The site on this MazG-like nucleotide pyrophosphohydrolase family protein posed a problem of charge and burial. Its helices and loops mixed acidic side chains with nonpolar patches and exposed backbone, so an antibody Fv had to cover greasy surface without leaving carboxylates stripped of water and unpaired. All structures and binding effects here are model predictions, and experiments might show otherwise.

Target sequence: MAVRPTEKWRHDADVLWRRPEPLLELIDEAFGAFEGEVAGLGEDPDDEKVFDVIRRVVVELNVLDQEHGAAFDEVDRADLCAYIEEVLTEHGIDLPALAERRGIKPSEITDEWREW

Starting Fv: VH: EVQLQQSGAELVKPGASVKLSCKASGYFNTIVNSYWVKQRPGQGPEWIGEINTKRDRIKFNEKFKSKATLTVDKSSSTAYIQLSSLTSEDSAVYYCSSPVPDSETVDGGKYWGQGTTLTVSS VL: DVVMTQTPKFLLVSAGDRVTITCKASQSTMKAIAWYQQKPGQSPKLLIYYTSYPFTGVPDRFTGSGYGTDFTFTISAVQAEDLAVYFCQQFGNQNSTFGGGTKLEIK

A model of the two together, with the target as the first chain:
Amino acid sequence: MAVRPTEKWRHDADVLWRRPEPLLELIDEAFGAFEGEVAGLGEDPDDEKVFDVIRRVVVELNVLDQEHGAAFDEVDRADLCAYIEEVLTEHGIDLPALAERRGIKPSEITDEWREW
Amino acid sequence: EVQLQQSGAELVKPGASVKLSCKASGYFNTIVNSYWVKQRPGQGPEWIGEINTKRDRIKFNEKFKSKATLTVDKSSSTAYIQLSSLTSEDSAVYYCSSPVPDSETVDGGKYWGQGTTLTVSS
Amino acid sequence: DVVMTQTPKFLLVSAGDRVTITCKASQSTMKAIAWYQQKPGQSPKLLIYYTSYPFTGVPDRFTGSGYGTDFTFTISAVQAEDLAVYFCQQFGNQNSTFGGGTKLEIK
Repeated sequence: MAVRPTEKWRHDADVLWRRPEPLLELIDEAFGAFEGEVAGLGEDPDDEKVFDVIRRVVVELNVLDQEHGAAFDEVDRADLCAYIEEVLTEHGIDLPALAERRGIKPSEITDEWREW
Repeated sequence: EVQLQQSGAELVKPGASVKLSCKASGYFNTIVNSYWVKQRPGQGPEWIGEINTKRDRIKFNEKFKSKATLTVDKSSSTAYIQLSSLTSEDSAVYYCSSPVPDSETVDGGKYWGQGTTLTVSS
Repeated sequence: DVVMTQTPKFLLVSAGDRVTITCKASQSTMKAIAWYQQKPGQSPKLLIYYTSYPFTGVPDRFTGSGYGTDFTFTISAVQAEDLAVYFCQQFGNQNSTFGGGTKLEIK
């Protein structure tokens, strides 16, 4: 089971001054919605439904980043993107195939909408 | 409280340009992103746009895209809005808002400056 | 652009009354709503951010709720110093937008 980056971040004392608990709670709410939407995709979902789910969580994270003073650094970005990919993969989404059909690399599935 | 200090009132003629400032002050103040807002008497605020220097991104309300220019001087912790081709419709109070870092409020701690009154008089 | 329809525009109430102000967004803003208080001659002050989180020092009588397009701001027991105009703001879309405001007067 994928572990949310916020669990790791809550235990990192140096990060806490940049990521207070209200921000972490908002990220957890975004991921809760994302996880529910991924679980609800069913078997063999249309590519556009998968990308819509990705878009929604990425856009919500855009808002959190912006409203908290560009909160996410490069390590945070890597953690957030890896988590999104892990949740999709755990629910049977073949990311390499999805990305190939879209003409992108698997590592780029968030790039179209991501502002962080 | 006063953690964003805006420049003083301006009286300008139609057709001129003006540059308004918003300086972050106090303990550990830094401007990473800032919003600008216009408010005419008896009306609600209008969001003009925002600038984020960490992301190198500026967003504008389309209404203001050709009217306003947003910049930040990081060394002085000062945000600026320049308004061009002024008309009487530009007469308003202009506010800046920015996250103000401190140990308790940095994440949702958007404070507003006291506002700068701009009067465009023919 | 997201239109924020704020109601009511005016309230005249007694001290101790419960006040409810609503904002309806023309498009989903998820939870990206803030509520502000603006007293005469002052700049707006943030009371509630991201729908329901109080800003530091905001009294418990001020609360917010909602999701998507429908948002509510409540003052549980109005006090004399609450005389102000109240605004919602959405920031979950490309352009941020404000509601038209609610003027609160106390008898």

Numbering is sequential along each chain, not by an antibody scheme. Binder residues are marked heavy or light, and unmarked residues belong to the target. The baseline is the best design up to that point, initially the starting Fv.

## Variant 1: light 31 and 96

With light K31R and S96R in place, the Fv was predicted to bind better. In CDR-L1, the lysine had paired with E29, whereas arginine lay against E29 and bridged both it and E60, as its broad guanidinium allows. In CDR-L3, arginine replaced a serine lacking steady contact and paired with E67. Either could have helped, and both entered the baseline.

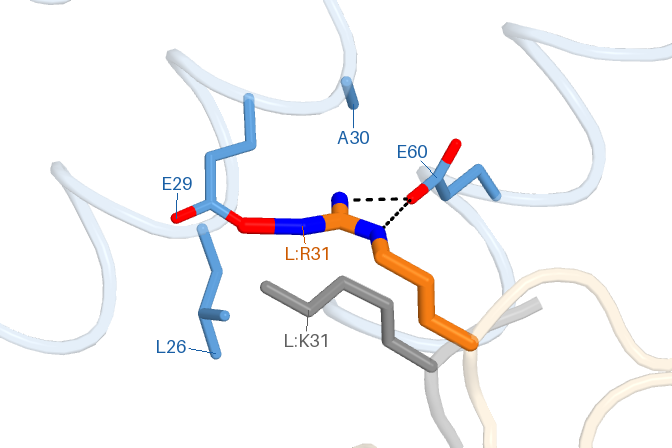
Light K31R near E29 and E60, with the old side chain gray, the new one orange and target residues blue. Here and below, any dashes link polar atoms that lie close in one sampled model; the description keeps to bonds found in a majority of the models.

## Variant 2: light 49 and 96

Introduced together, light Y49F and R96K were a predicted setback. Framework position 49 still rested against E67 but, lacking the hydroxyl, lost its hydrogen bond. The shorter lysine at 96 gave up the E67 salt bridge, and light R31 let go of E60. Keeping the ring and the charge apparently did not replace those polar contacts.

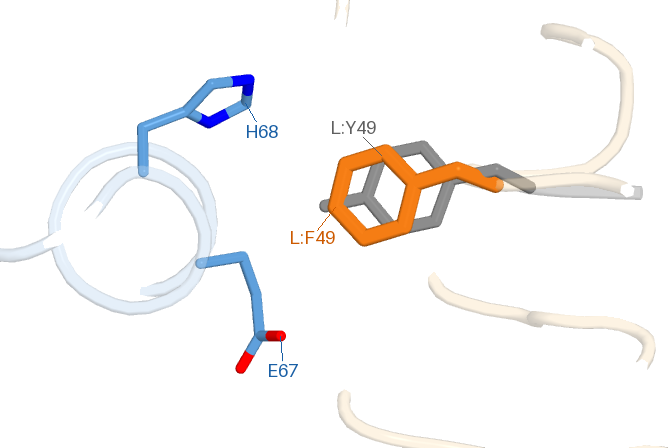
Light Y49F beside E67 and H68.

## Variant 3: heavy 52 and light 91

For heavy N52L with light F91L, the computed change in binding was a large decrease. CDR-H2 position 52 made only marginal contact either way. In CDR-L3, phenylalanine had covered V63 and E67, but leucine reached only V63, and light R96 traded its E67 salt bridge for a hydrogen bond to Q66. Poorer coverage of E67 may have contributed.

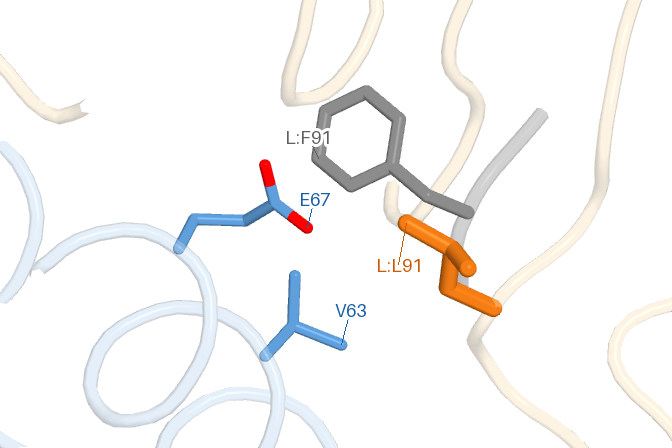
Light F91L beside V63 and E67.

## Variant 4: heavy 33 and light 30

Heavy N33I and light M30L made for a better predicted binder. In CDR-H1, isoleucine exchanged a hydrogen bond to the Q66 backbone for nonpolar contact with Q66 and G69. In CDR-L1, leucine lay against R56, where methionine had touched V59 and E60. Heavy Y35 and N52 gained hydrogen bonds to E67 and Q66, respectively, suggesting a better-seated heavy chain. Both mutations were kept.

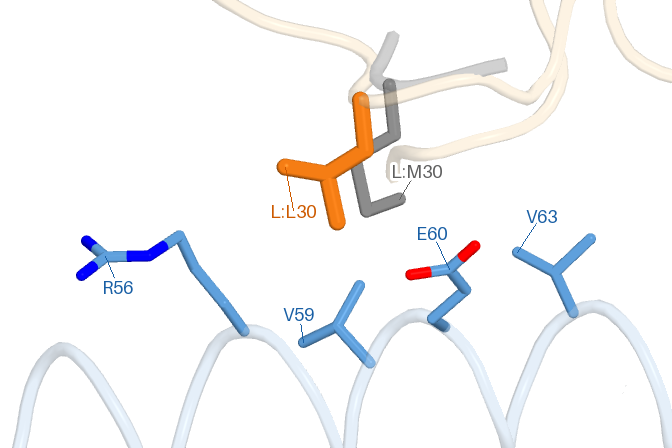
Light M30L among R56, V59, E60 and V63.

## Variant 5: heavy 55 and 57

The modelled effect of heavy R55L and R57L was strongly detrimental. In CDR-H2, heavy R55 had paired with D65, lain against A70 and W116, and hydrogen-bonded to the F72 backbone, despite the nearby positive R77. Heavy R57 had bonded to the E115 backbone. The leucines, unable to make such polar contacts, touched only E115.

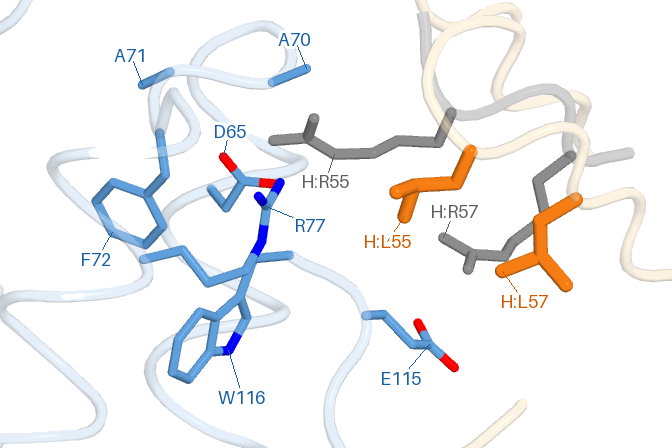
Heavy R55L and R57L with D65, A70, F72, E115 and W116.

## Variant 6: heavy 99 and light 30

Carrying heavy P99N and light L30M, the Fv was expected to bind worse. In CDR-H3, asparagine replaced proline's contact with G69 by contact with E67 and a hydrogen bond to the Q66 backbone. The restored methionine touched E60 instead of R56. Heavy V106 lost its backbone hydrogen bond to H68, so removing proline may have loosened the loop.

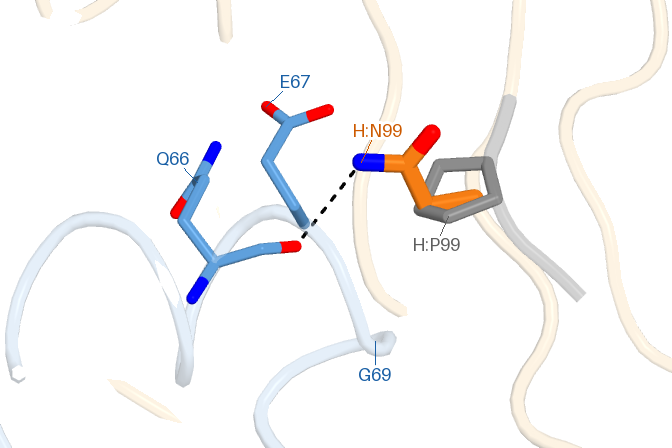
Heavy P99N near Q66, E67 and G69.

## Variant 7: heavy 104 and light 50

Heavy E104F with light Y50I was a roughly neutral change in predicted binding. CDR-H3 position 104 went from grazing P20 and P22 to no steady contact. In CDR-L2, isoleucine gave up tyrosine's packing against L26, E60 and L64 and its hydrogen bond to E60. New contacts from light L30 and Y49 may have compensated, but the tolerance was not clearly explained. The baseline stayed.

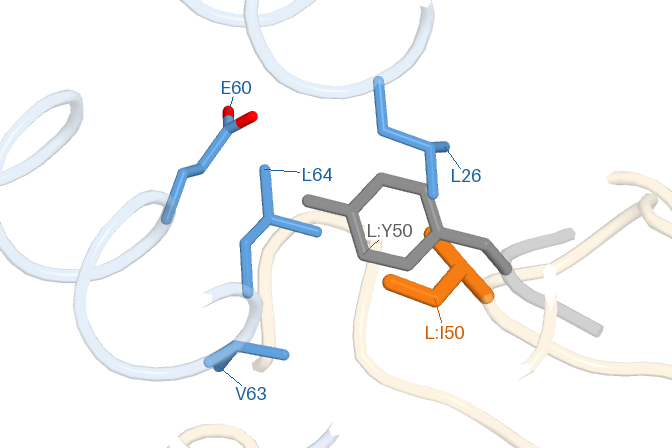
Light Y50I near L26, E60, V63 and L64.

## Variant 8: heavy 55 and 105

Computed binding fell sharply with heavy R55N and T105Q. Asparagine, short and neutral, kept none of arginine's contacts, and heavy N52 and R57 lost hydrogen bonds too. CDR-H3 position 105 only skimmed P22 and H68 with either residue, making position 55 the likelier cause.

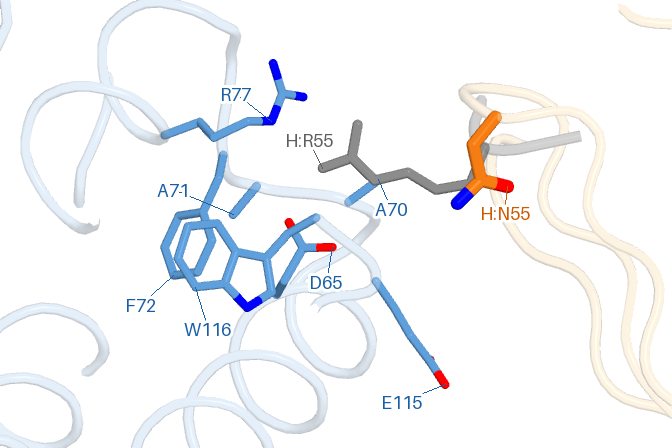
Heavy R55N with D65, A70, F72 and W116.

## Variant 9: heavy 55 and 110

Against this target, heavy R55K and K110N gave a worse predicted binder. Lysine at 55 still touched W116 and remained near R77, but lost D65 and the F72 backbone, apparently keeping the repulsion without the salt bridge. In CDR-H3, asparagine at 110 also surrendered a salt bridge to E67.

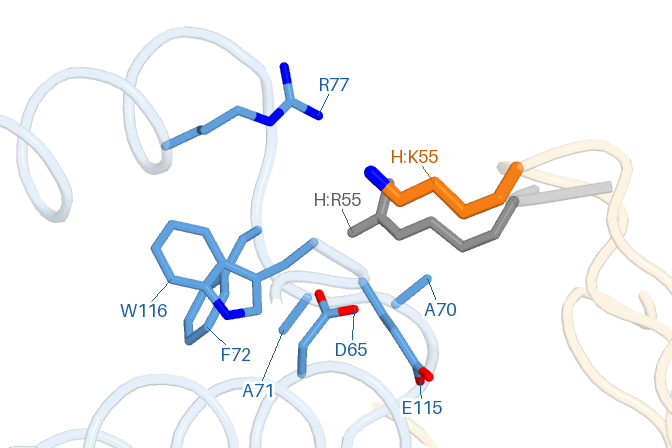
Heavy R55K with D65, F72, R77 and W116.

## Variant 10: heavy 107 and 108

The effect of heavy D107N and G108Y on predicted binding was favorable. Both CDR-H3 positions had been at the fringe of contact. Asparagine now settled against P22, and tyrosine covered H68 and G69. Removing a negative charge near E67 and adding a broad ring could each have helped. Both mutations joined the baseline.

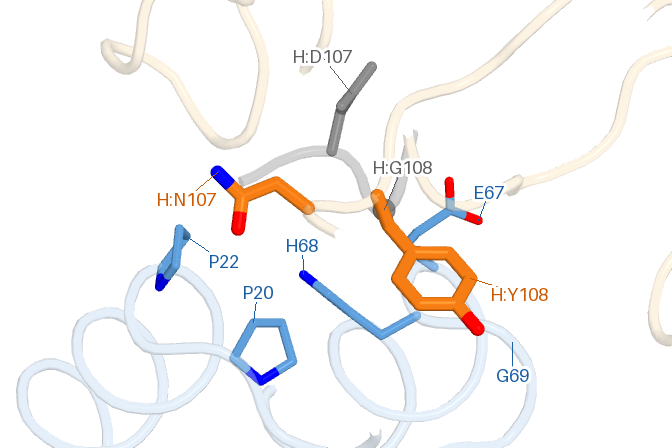
Heavy D107N and G108Y near P22, E67, H68 and G69.

## Variant 11: heavy 52 and light 31

With heavy N52G and light R31K, the Fv was predicted to bind far worse. Its pose changed, and neither new residue held the target, where their predecessors had engaged Q66, E29 and E60. Lysine at light 31 had reached E29 in the starting Fv, so its disengagement probably reflected the new pose.

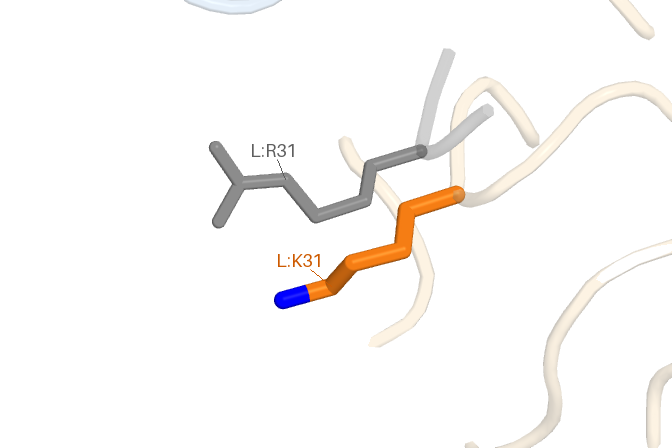
Light R31K, with the old binder laid onto the new pose and no target residue close enough to draw.

## Variant 12: heavy 55 and 108

Heavy R55K with Y108N was a large predicted setback. Lysine again missed D65. Asparagine at 108 hydrogen-bonded to E67 but left H68 and G69, and heavy N107 came off P22. The drop exceeded that of variant 9, which would fit a useful role for the ring, though the baselines differed.

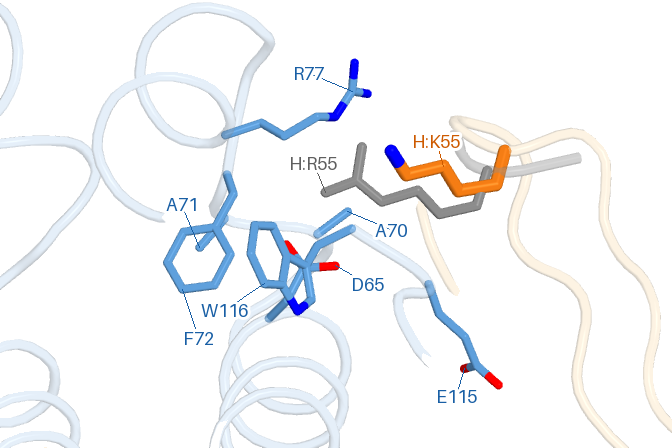
Heavy R55K beside D65, R77 and W116.

## Variant 13: heavy 55 and light 91

The computed change for heavy R55Y and light F91K was a steep decrease in binding. Tyrosine preserved much of arginine's footprint, hydrogen-bonding to D65 and the F72 backbone, but offered no charge. Lysine at light 91 paired with E67 while abandoning V63. The missing salt bridge at D65, the uncovered valine, or both could have been responsible.

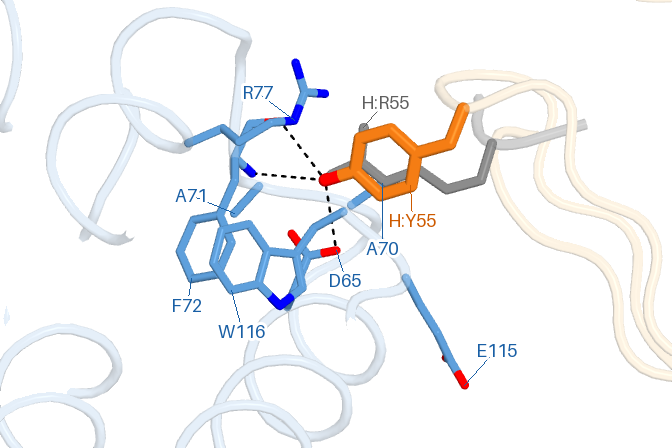
Heavy R55Y with D65, A70, F72, E115 and W116.

## Variant 14: heavy 55 and light 53

Heavy R55E and light Y53K made for a much worse binder in the model. Glutamate put a negative charge beside D65, the pose shifted, and heavy I33, Y35 and N52 lost their hold on Q66. In CDR-L2, lysine kept tyrosine's L26 contact and turned its E29 hydrogen bond into a salt bridge, which pointed to repulsion at D65 as the likelier problem.

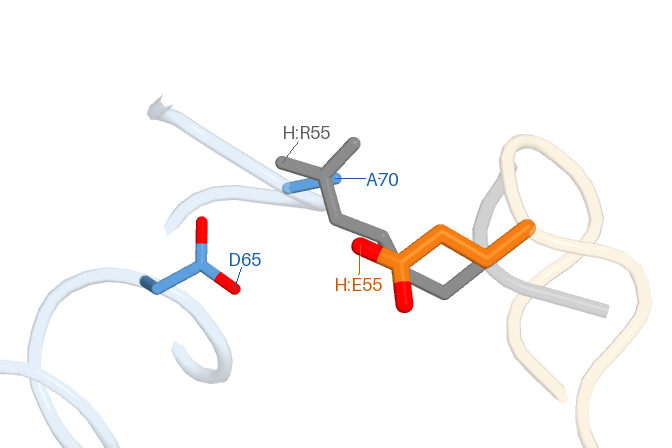
Heavy R55E near D65 and A70, with the old binder laid onto the new pose.

## Variant 15: heavy 35 and 55

The predicted effect of heavy Y35W and R55V was severely detrimental. The complex could not be modelled reliably, leaving the new contacts unknown. Tryptophan removed the CDR-H1 hydroxyl that had bonded to Q66 and E67, and valine could not supply arginine's reach or charge.

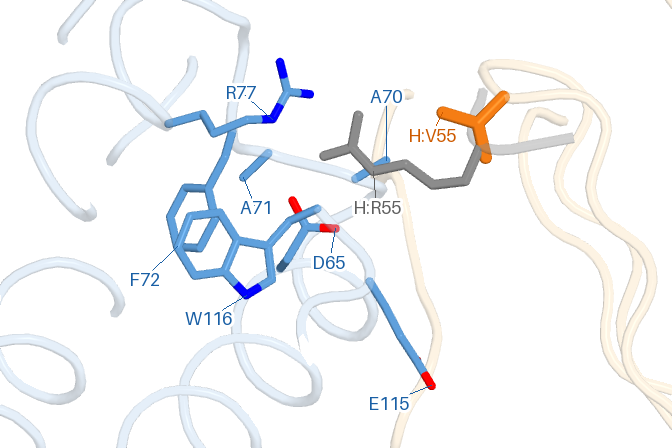
Heavy R55V laid onto the earlier design's pose, with D65, A70, F72 and W116.

## Variant 16: heavy 106 and light 49

With heavy V106I and light Y49V in place, expected binding was far worse. No dependable pose emerged. Heavy V106 in CDR-H3 had rested against P20, while light Y49 by then only brushed P22 and L26. These contacts did not explain so large a loss, though the framework tyrosine may have supported neighboring loops.

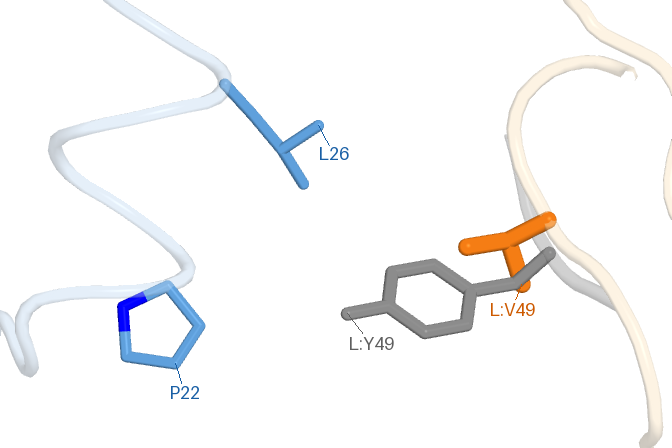
Light Y49V laid onto the earlier design's pose, near P22 and L26.

## Variant 17: heavy 55 and 110

Introduced into the baseline, heavy R55G and K110S were a major predicted setback. The model could not place the Fv with confidence. The mutations removed the side chains that had paired with D65 and E67, plausibly releasing anchors in both CDR-H2 and CDR-H3.

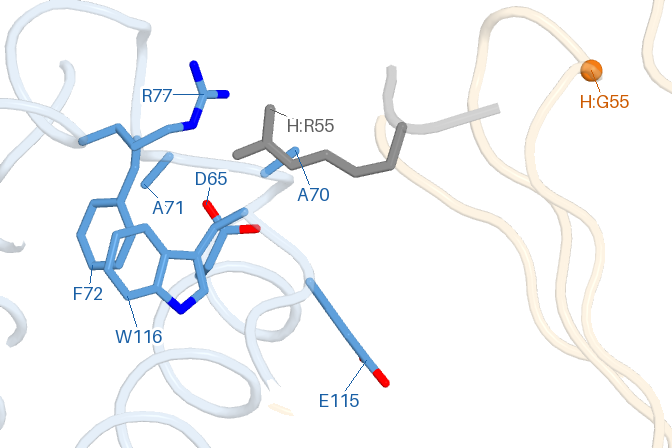
Heavy R55G laid onto the earlier design's pose, with D65, A70, F72 and W116.

## What the target wants

The best design was variant 10, carrying heavy N33I, D107N and G108Y and light M30L, K31R and S96R. It had a confidently modelled interface and was predicted to bind far better than the start.

Final Fv: VH: EVQLQQSGAELVKPGASVKLSCKASGYFNTIVISYWVKQRPGQGPEWIGEINTKRDRIKFNEKFKSKATLTVDKSSSTAYIQLSSLTSEDSAVYYCSSPVPDSETVNYGKYWGQGTTLTVSS VL: DVVMTQTPKFLLVSAGDRVTITCKASQSTLRAIAWYQQKPGQSPKLLIYYTSYPFTGVPDRFTGSGYGTDFTFTISAVQAEDLAVYFCQQFGNQNRTFGGGTKLEIK

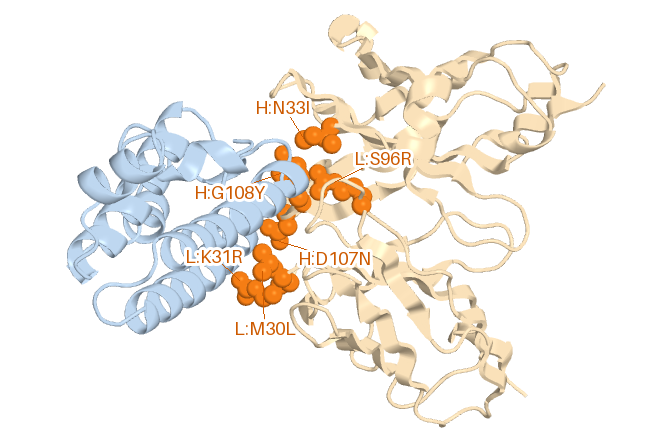
The final complex, with the target pale blue, the binder pale orange and side chains that differ from the start as orange spheres.

Mutations always came in pairs, so individual roles remain inferences. The predictions favored long positive side chains facing the acids: heavy R55 at D65, light R31 between E29 and E60, heavy K110 at E67 and heavy K59 at E115. Light R96 belonged to a favorable pair, though its salt bridge was not among the final contacts. Every variant replacing heavy R55 fared worse, even with lysine or tyrosine, suggesting that this pocket needed charge, reach and hydrogen bonding together.

Around those charges, the predictions favored polar partners for Q66 at heavy Y35 and N52, aliphatic packing from heavy I33 and light L30, and aromatic cover from light F91 over V63 and heavy Y108 over H68 and G69. They argued against acid near D65, shortening the arginines, and replacing heavy P99 or light Y49. Extra hydrogen bonds or salt bridges did not rescue variants that gave up these features.